Side-chain substitutions in a nanobody against a Methylophaga protein

The target was a peptidase propeptide domain-containing protein from Methylophaga: MKTVNKITLAGLISLGLFSVAHADDDHREMQQKIDQFDLISTEEAVKIAQDNKAGVVDDIDLEGNGQGYQYEIEIADSQGAEWDIYIDAKSGEIIKVKQDY

The starting binder was this nanobody, numbered sequentially along the chain: QVQLVESGGGSVQAGGSLRLSCVASGDTFRIYNAGWFRQAPGKEREGVAALILELDSAYYADSVKGRFTVSLDNAKNTVYLQMNSLKPEDTALYYCAAKVRLLDGGSGGPKPKYWGQGTQVTVSA

The predicted pose of the binder on its target:
């Protein structure tokens, strides 16, 4: 029994009755793209982002950009700002950093 | 619209524990990221902990790692922060924040972020 803690009851829809809700489908979809296109892992992308901006990661997306994939990682810093860090998902190079608000 | 309401704050001596709750309510929505932030007097607000459901992962500020745990009860739309081994440096106003997907807005719509009003935590030496 794993824990996403529980689960799997309200809002459950995918993978039959035992899967957790929509969040598990998004997680699996992201991981499938990483495997299929030989992208850097989310752990590596998070490390790259946190090395650039210290703070708490509060979002991650993997998006297509016409030529491949990029990670968009949001970090809440200690100054009240939230930063978007865009990382080429194949090479791990930072494409841009912008303040979200 | 979604509202976030924090509770569970209070005063405690160093070494103590508190559990904060943040209840989300409103129109049809699903929480996909949630977190806790804090602001001490005279300082800027900082991130404390965040839960990223897409990764089934939690992230913590270095200053609280190992002492605080963030969690979500999806059935109750409630985000928790368990705070153990509290220190005077943890004294702050604690805010809940959540990103939601509005389920009646169609795919690809905005993913708004909502904030609570804050709950005070005071840790005495």
């Amino acid at each position: 029994m794993k824990t996403v803690n529980k689960i799997t009851l309200a809002g459950l829809i995918s993978l039959g009755l035992f899967s957790v809700a929509h969040a598990d489908d998004d997680h699996r979809e992201m991981q499938q793209k990483i495997d299929q296109f030989d992208l850097i892992s989310t752990e590596e992308a998070v490390k790259i982002a946190q090395d650039n901006k210290a703070g708490v990661v509060d979002d991650i997306d993997l998006e297509g950009n016409g030529q491949g994939y990029q990670y968009e990682i949001e970090i809440a810093d200690s100054q009240g700002a939230e930063w978007d860090i865009y990382i080429d998902a194949k090479s791990g190079e930072i494409i841009k950093v912008k303040q979200d608000y | 619209q979604v509202q976030l309401v924090e509770s569970g704050g209070g005063s405690v001596q160093a070494g103590g524990s508190l559990r904060l709750s943040c209840v989300a309510s409103g129109d049809t929505f699903r929480i996909y990221n949630a977190g806790w932030f804090r602001q001490a007097p005279g300082k800027e607000r900082e991130g404390v902990a965040a839960l990223i459901l897409e990764l089934d992962s939690a992230y913590y500020a270095d200053s609280v790692k190992g002492r605080f745990t963030v969690s979500l009860d999806n059935a109750k739309n409630t985000v928790y922060l368990q705070m153990n081994s509290l220190k005077p440096e943890d004294t702050a106003l604690y805010y809940c924040a959540a990103k939601v997907r509005l389920l009646d807005g169609g795919s690809g719509g905005p993913k708004p972020k909502y904030w609570g009003q804050g709950t005070q935590v005071t840790v005495s030496a």

All structures and binding calls here came from prediction, not from measurement.

Round 1 made the substitution Y32->S in the binder's CDR1, where the tyrosine only grazed target D59. The variant was predicted to bind far more loosely than the parent sequence. No reliable pose emerged. So small a contact cannot explain the loss, and the ring may instead have supported the loop itself.

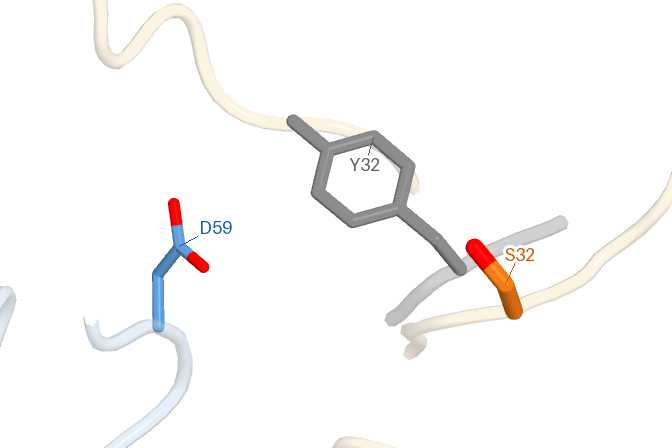
Y32->S overlaid on the parent pose near target D59, with the old side chain gray, the new one orange and target residues blue. Throughout, dashed lines are the polar contacts of just the one model drawn; the description keeps to bonds found in a majority of the models.

Round 2 replaced the same lightly touching tyrosine with Y32->K. Introducing lysine sharply lowered the predicted affinity, and the binder had no dependable placement. A positive charge near an aspartate looks attractive, but it apparently could not replace a bulky hydrophobic group.

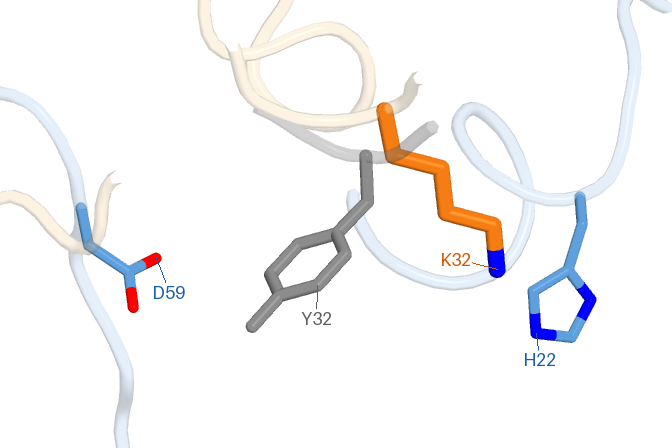
Y32->K overlaid on the parent pose, with target H22 and D59.

Round 3 tested N33->Y, also in CDR1. The asparagine hydrogen-bonded to target D59 and to the backbone of target D58. The substitution decreased the computed affinity and left the pose uncertain. A large ring probably could not reproduce the short-range bonds that the amide made with this strand.

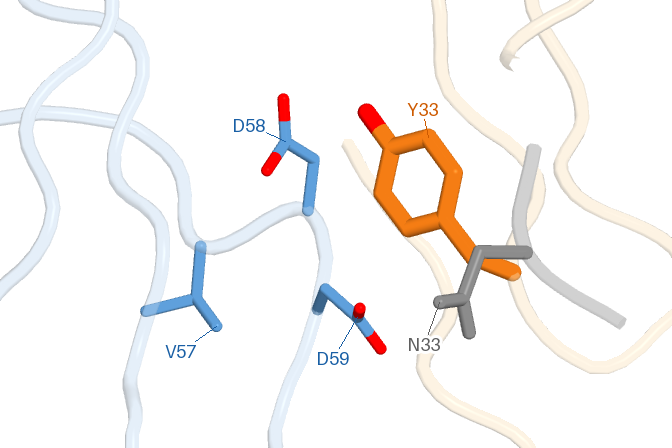
N33->Y with target V57, D58 and D59.

Round 4 returned to the tyrosine beside target D59 with Y32->F. Relative to the parent sequence, predicted complex formation seemed unaffected, and the parent was retained. The phenylalanine just brushed target D26. The hydroxyl thus appeared dispensable, provided that hydrophobic bulk remained.

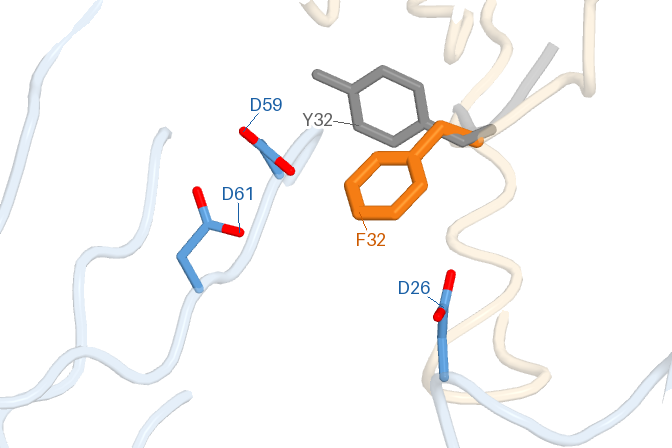
Y32->F with target D26, D59 and D61.

Round 5 made K99->N in CDR3, where the lysine formed salt bridges with target D59 and E74. This variant was expected to bind about as well as the parent sequence and was not adopted. The pose shifted, and the asparagine made only marginal contact with target D58. Perhaps binder K111 and K113, which paired with target acids in the parent, supplied enough positive charge.

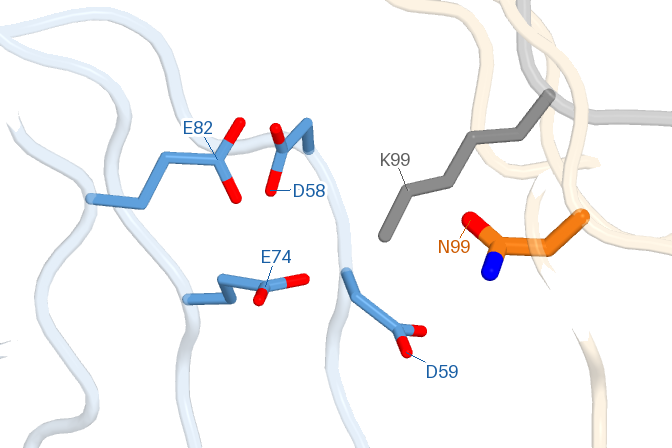
K99->N with target D58, D59, E74 and E82.

Round 6 combined N33->R with E54->Y in CDR2. N33 bonded to target D58 and D59, while E54 lay near the like charges of target D26 and D61 and made a backbone hydrogen bond to target H27. Introducing the pair lowered the modelled affinity, and no trustworthy pose resulted. Losing the asparagine could have been enough, as in round 3, but the two effects were not separated.

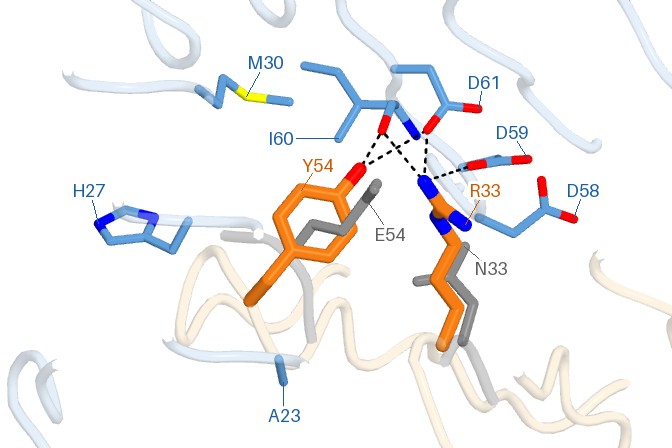
N33->R and E54->Y with target residues including H27, D58, D59 and D61.

Round 7 paired R30->W with Y32->R in CDR1. R30 rested against target H22 and hydrogen-bonded to it, and Y32 skimmed target D59. Together the substitutions greatly decreased the predicted affinity, leaving the complex poorly defined. The charge at position 32 recalled round 2, so the tryptophan could not be judged separately.

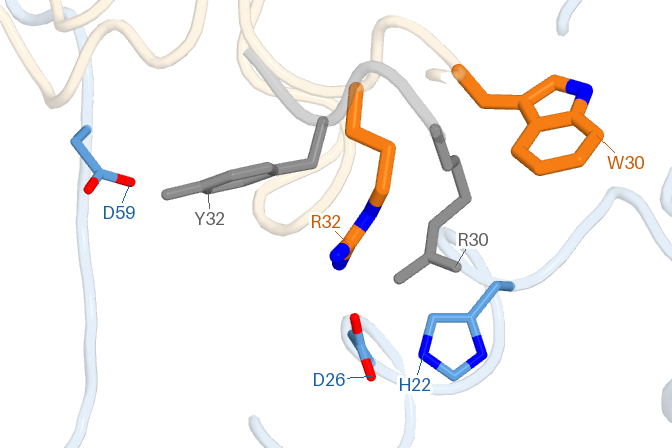
R30->W and Y32->R overlaid on the parent pose, with target H22, D26 and D59.

Round 8 tested I52->H in CDR2, where the isoleucine lay against target V57, D58 and D59. Relative to the parent sequence, histidine seemed to strongly disfavor the modelled complex. No convincing pose was found. Even an acidic strand offers nonpolar surface, and a flat, polar ring probably fitted it less well than a branched hydrocarbon.

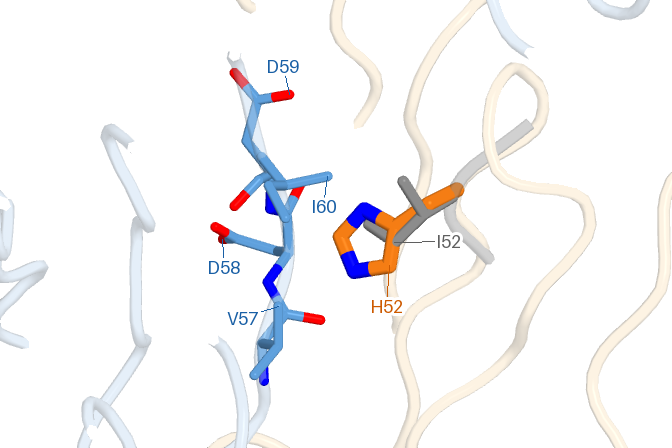
I52->H overlaid on the parent pose, with target V57, D58, D59 and I60.

Round 9 joined N33->D to L53->R. N33 bonded to target D58 and D59, whereas L53 in CDR2 had no consistent target contact. The variant was predicted to bind more loosely, and its placement was unresolved. Aspartate resembles asparagine in size but cannot donate the same hydrogen bonds and would repel the target's acids. That was a plausible cause, although the arginine may have contributed.

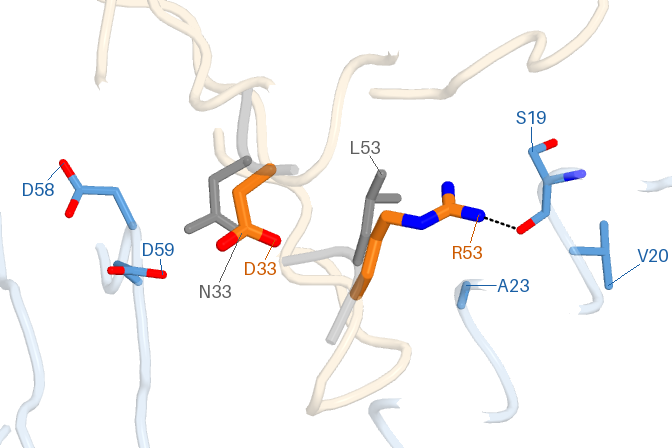
N33->D and L53->R with target S19, V20, A23, D58 and D59.

Round 10 combined E54->M, at the glutamate near target D26 and D61, with K99->R, at the lysine bridging target D59 and E74. Introducing both lowered the expected affinity by a wide margin, with no credible pose. Charge alone did not explain this, since a repulsion was removed and a positive charge kept. Either new side chain may have had an unsuitable shape.

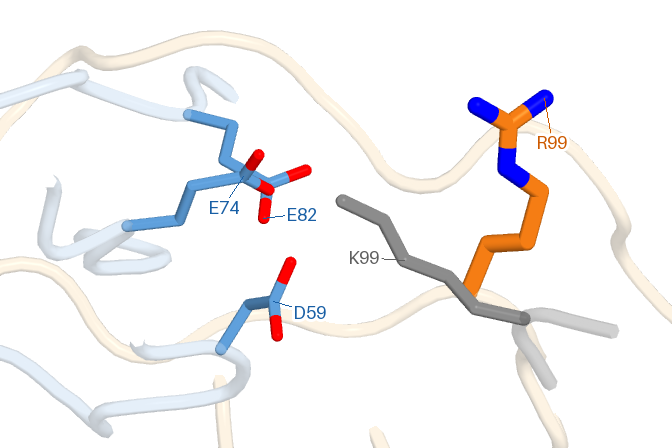
K99->R overlaid on the parent pose, with target D59, E74 and E82.

Round 11 made S57->R in CDR2, where the serine had no persistent contact with the target. Introducing arginine greatly increased the predicted affinity, and this variant became the parent sequence. The pose shifted, and the arginine hydrogen-bonded to target T42 while lying against target E43 and forming a salt bridge with it. Its length and charge probably let it engage a part of this helix that serine could not reach.

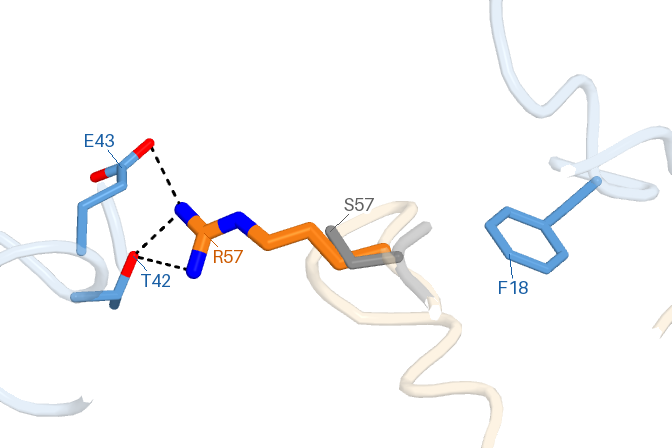
S57->R with target F18, T42 and E43.

Round 12 paired Y32->S, at the light contact with target D59, with Y59->P in CDR2. Binder Y59 packed against target V46 and V57. Relative to the new parent sequence, the pair seemed to heavily disfavor the computed complex, and no stable placement emerged. Y32->S had already been damaging alone, so the proline's share was unknown.

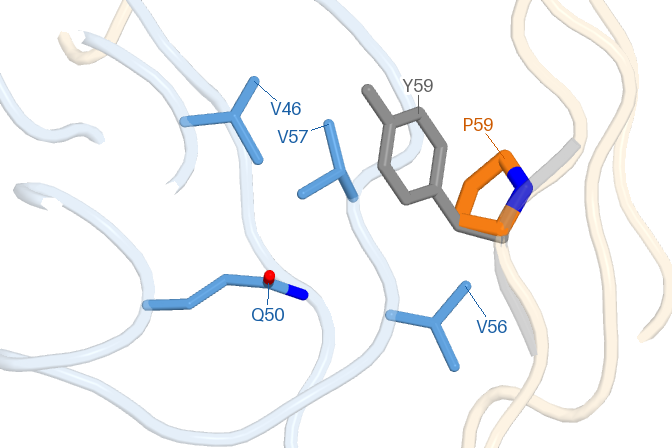
Y59->P overlaid on the parent pose, with target V46, Q50, V56 and V57.

Round 13 combined R57->A with K99->R. Binder R57 engaged target T42 and E43, and K99 now leaned on target D59 and formed a salt bridge with it. The variant was predicted to bind much more loosely and had no reliable pose. Alanine could not have kept the arginine's polar contacts, but K99->R had also appeared in the unfavorable pair of round 10, so either might have been responsible.

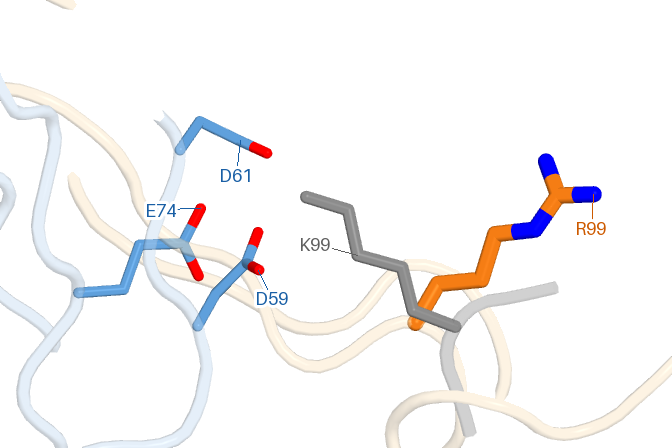
K99->R overlaid on the parent pose, with target D59, D61 and E74.

Round 14 tested R57->S with Y59->R, changing the binder's contacts with target T42 and E43 and with target V46 and V57. Introducing these substitutions steeply lowered the modelled affinity and left the pose in doubt. Restoring serine presumably surrendered the gain of round 11, and the new arginine would have put a charge beside two valines.

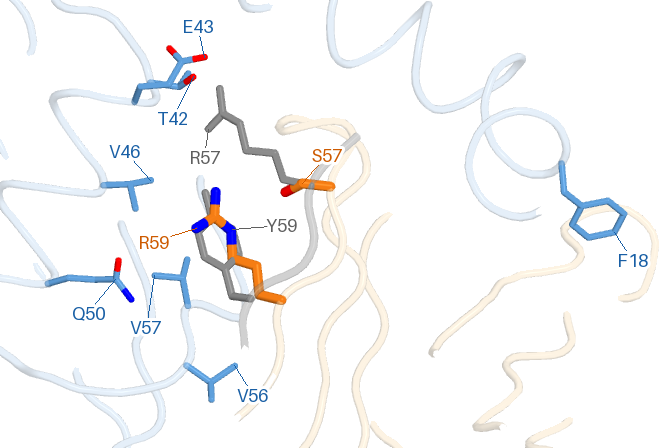
R57->S and Y59->R with target residues including T42, E43, V46 and V57.

Round 15 made Y32->I and L55->I. Y32 grazed target D59, and L55 in CDR2 sat against target T42 and I60. The pair increased the predicted affinity, and both were carried into the parent sequence. I32 had no steady target contact, while I55 kept the leucine's partners. As the pose shifted, binder K99 gained a salt bridge to target D61, E54 stopped packing against target D26, and binder R57 lost its hydrogen bond to target T42 and its packing against E43. These mixed changes did not clearly explain the gain, and neither substitution could be credited alone. Position 32 evidently tolerated hydrophobic bulk without a ring.

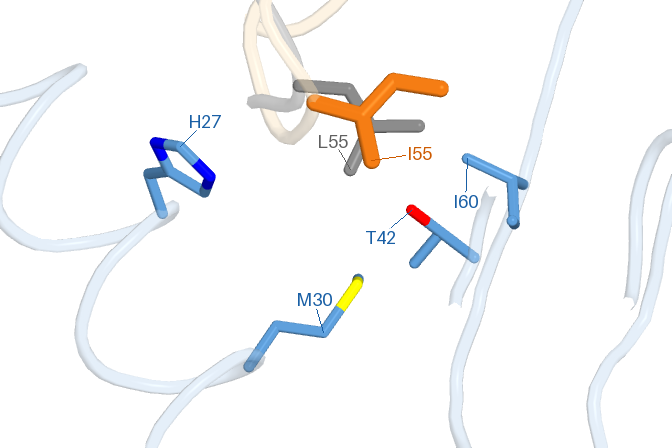
L55->I with target H27, M30, T42 and I60.

Round 16 tested E54->V. The glutamate touched target M30 and still lay close to the negative charges of target D26 and D61. Relative to the parent sequence, valine seemed to favor predicted complex formation, and it was carried forward. It packed against target D26 and M30, and its backbone hydrogen-bonded to target H27. Relief of repulsion together with a compact fit was the likely reason. The larger tyrosine and methionine had been tried only in pairs, so any size limit remained tentative.

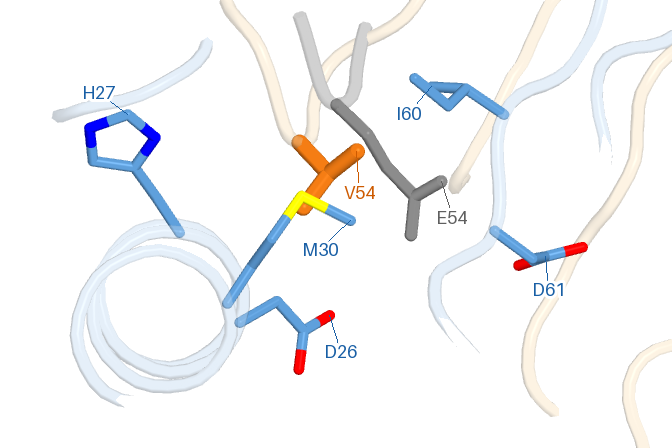
E54->V with target D26, H27, M30, I60 and D61.

Round 17 made Y59->K, at the binder tyrosine resting on target V46 and V57. The variant was predicted to bind far more loosely, so the parent sequence stood. The lysine made only glancing contact with target V46, V56 and V57. Binder N33 regained its bond to the backbone of target D58, but binder E44 lost contact with target G80 and K99 lost its bridge to target D61. A thin, charged chain probably covered the valines poorly, consistent with the losses when proline or arginine replaced this ring in pairs.

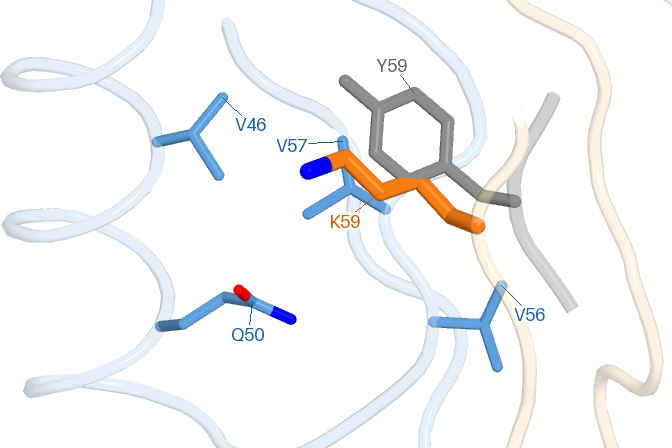
Y59->K with target V46, Q50, V56 and V57.

The best design overall came from round 16 and carried Y32->I, E54->V, L55->I and S57->R. It had a confidently modelled interface and was predicted to bind far better than the starting nanobody.

Its sequence was: QVQLVESGGGSVQAGGSLRLSCVASGDTFRIINAGWFRQAPGKEREGVAALILVIDRAYYADSVKGRFTVSLDNAKNTVYLQMNSLKPEDTALYYCAAKVRLLDGGSGGPKPKYWGQGTQVTVSA

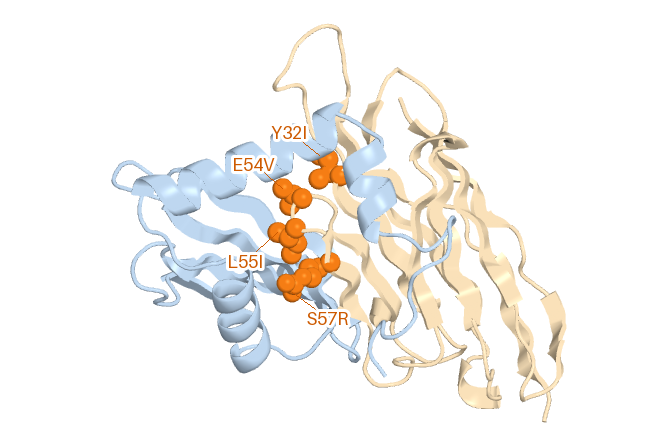
The final complex, with the target pale blue, the binder pale orange and the side chains that differ from the start as orange spheres.

The predictions favored nonpolar cover for the target's V46, V57 and I60 region, supplied by isoleucines at binder positions 52 and 55 and an aromatic ring at 59. They also favored asparagine at binder position 33 against target D59, a compact, uncharged residue at 54 beside target D26 and M30, and hydrophobic bulk at 32 even without target contact. Framework residues F37 and E44 to E46, never varied, met the target at A76 and from S78 to G80.

Positive charge was favored where it could reach an acid, most clearly with binder R57 at target E43. Binder R30 paired with target D26, and binder K99, K111 and K113 with target D58, D59, D61 and E82, although K99 appeared replaceable by asparagine. The predictions argued against small or charged residues at binder position 32, replacing N33, a polar ring at 52, an acid at 54 and a charge at 59. Acidic as this target was, added positive charge did not make up for lost hydrophobic packing.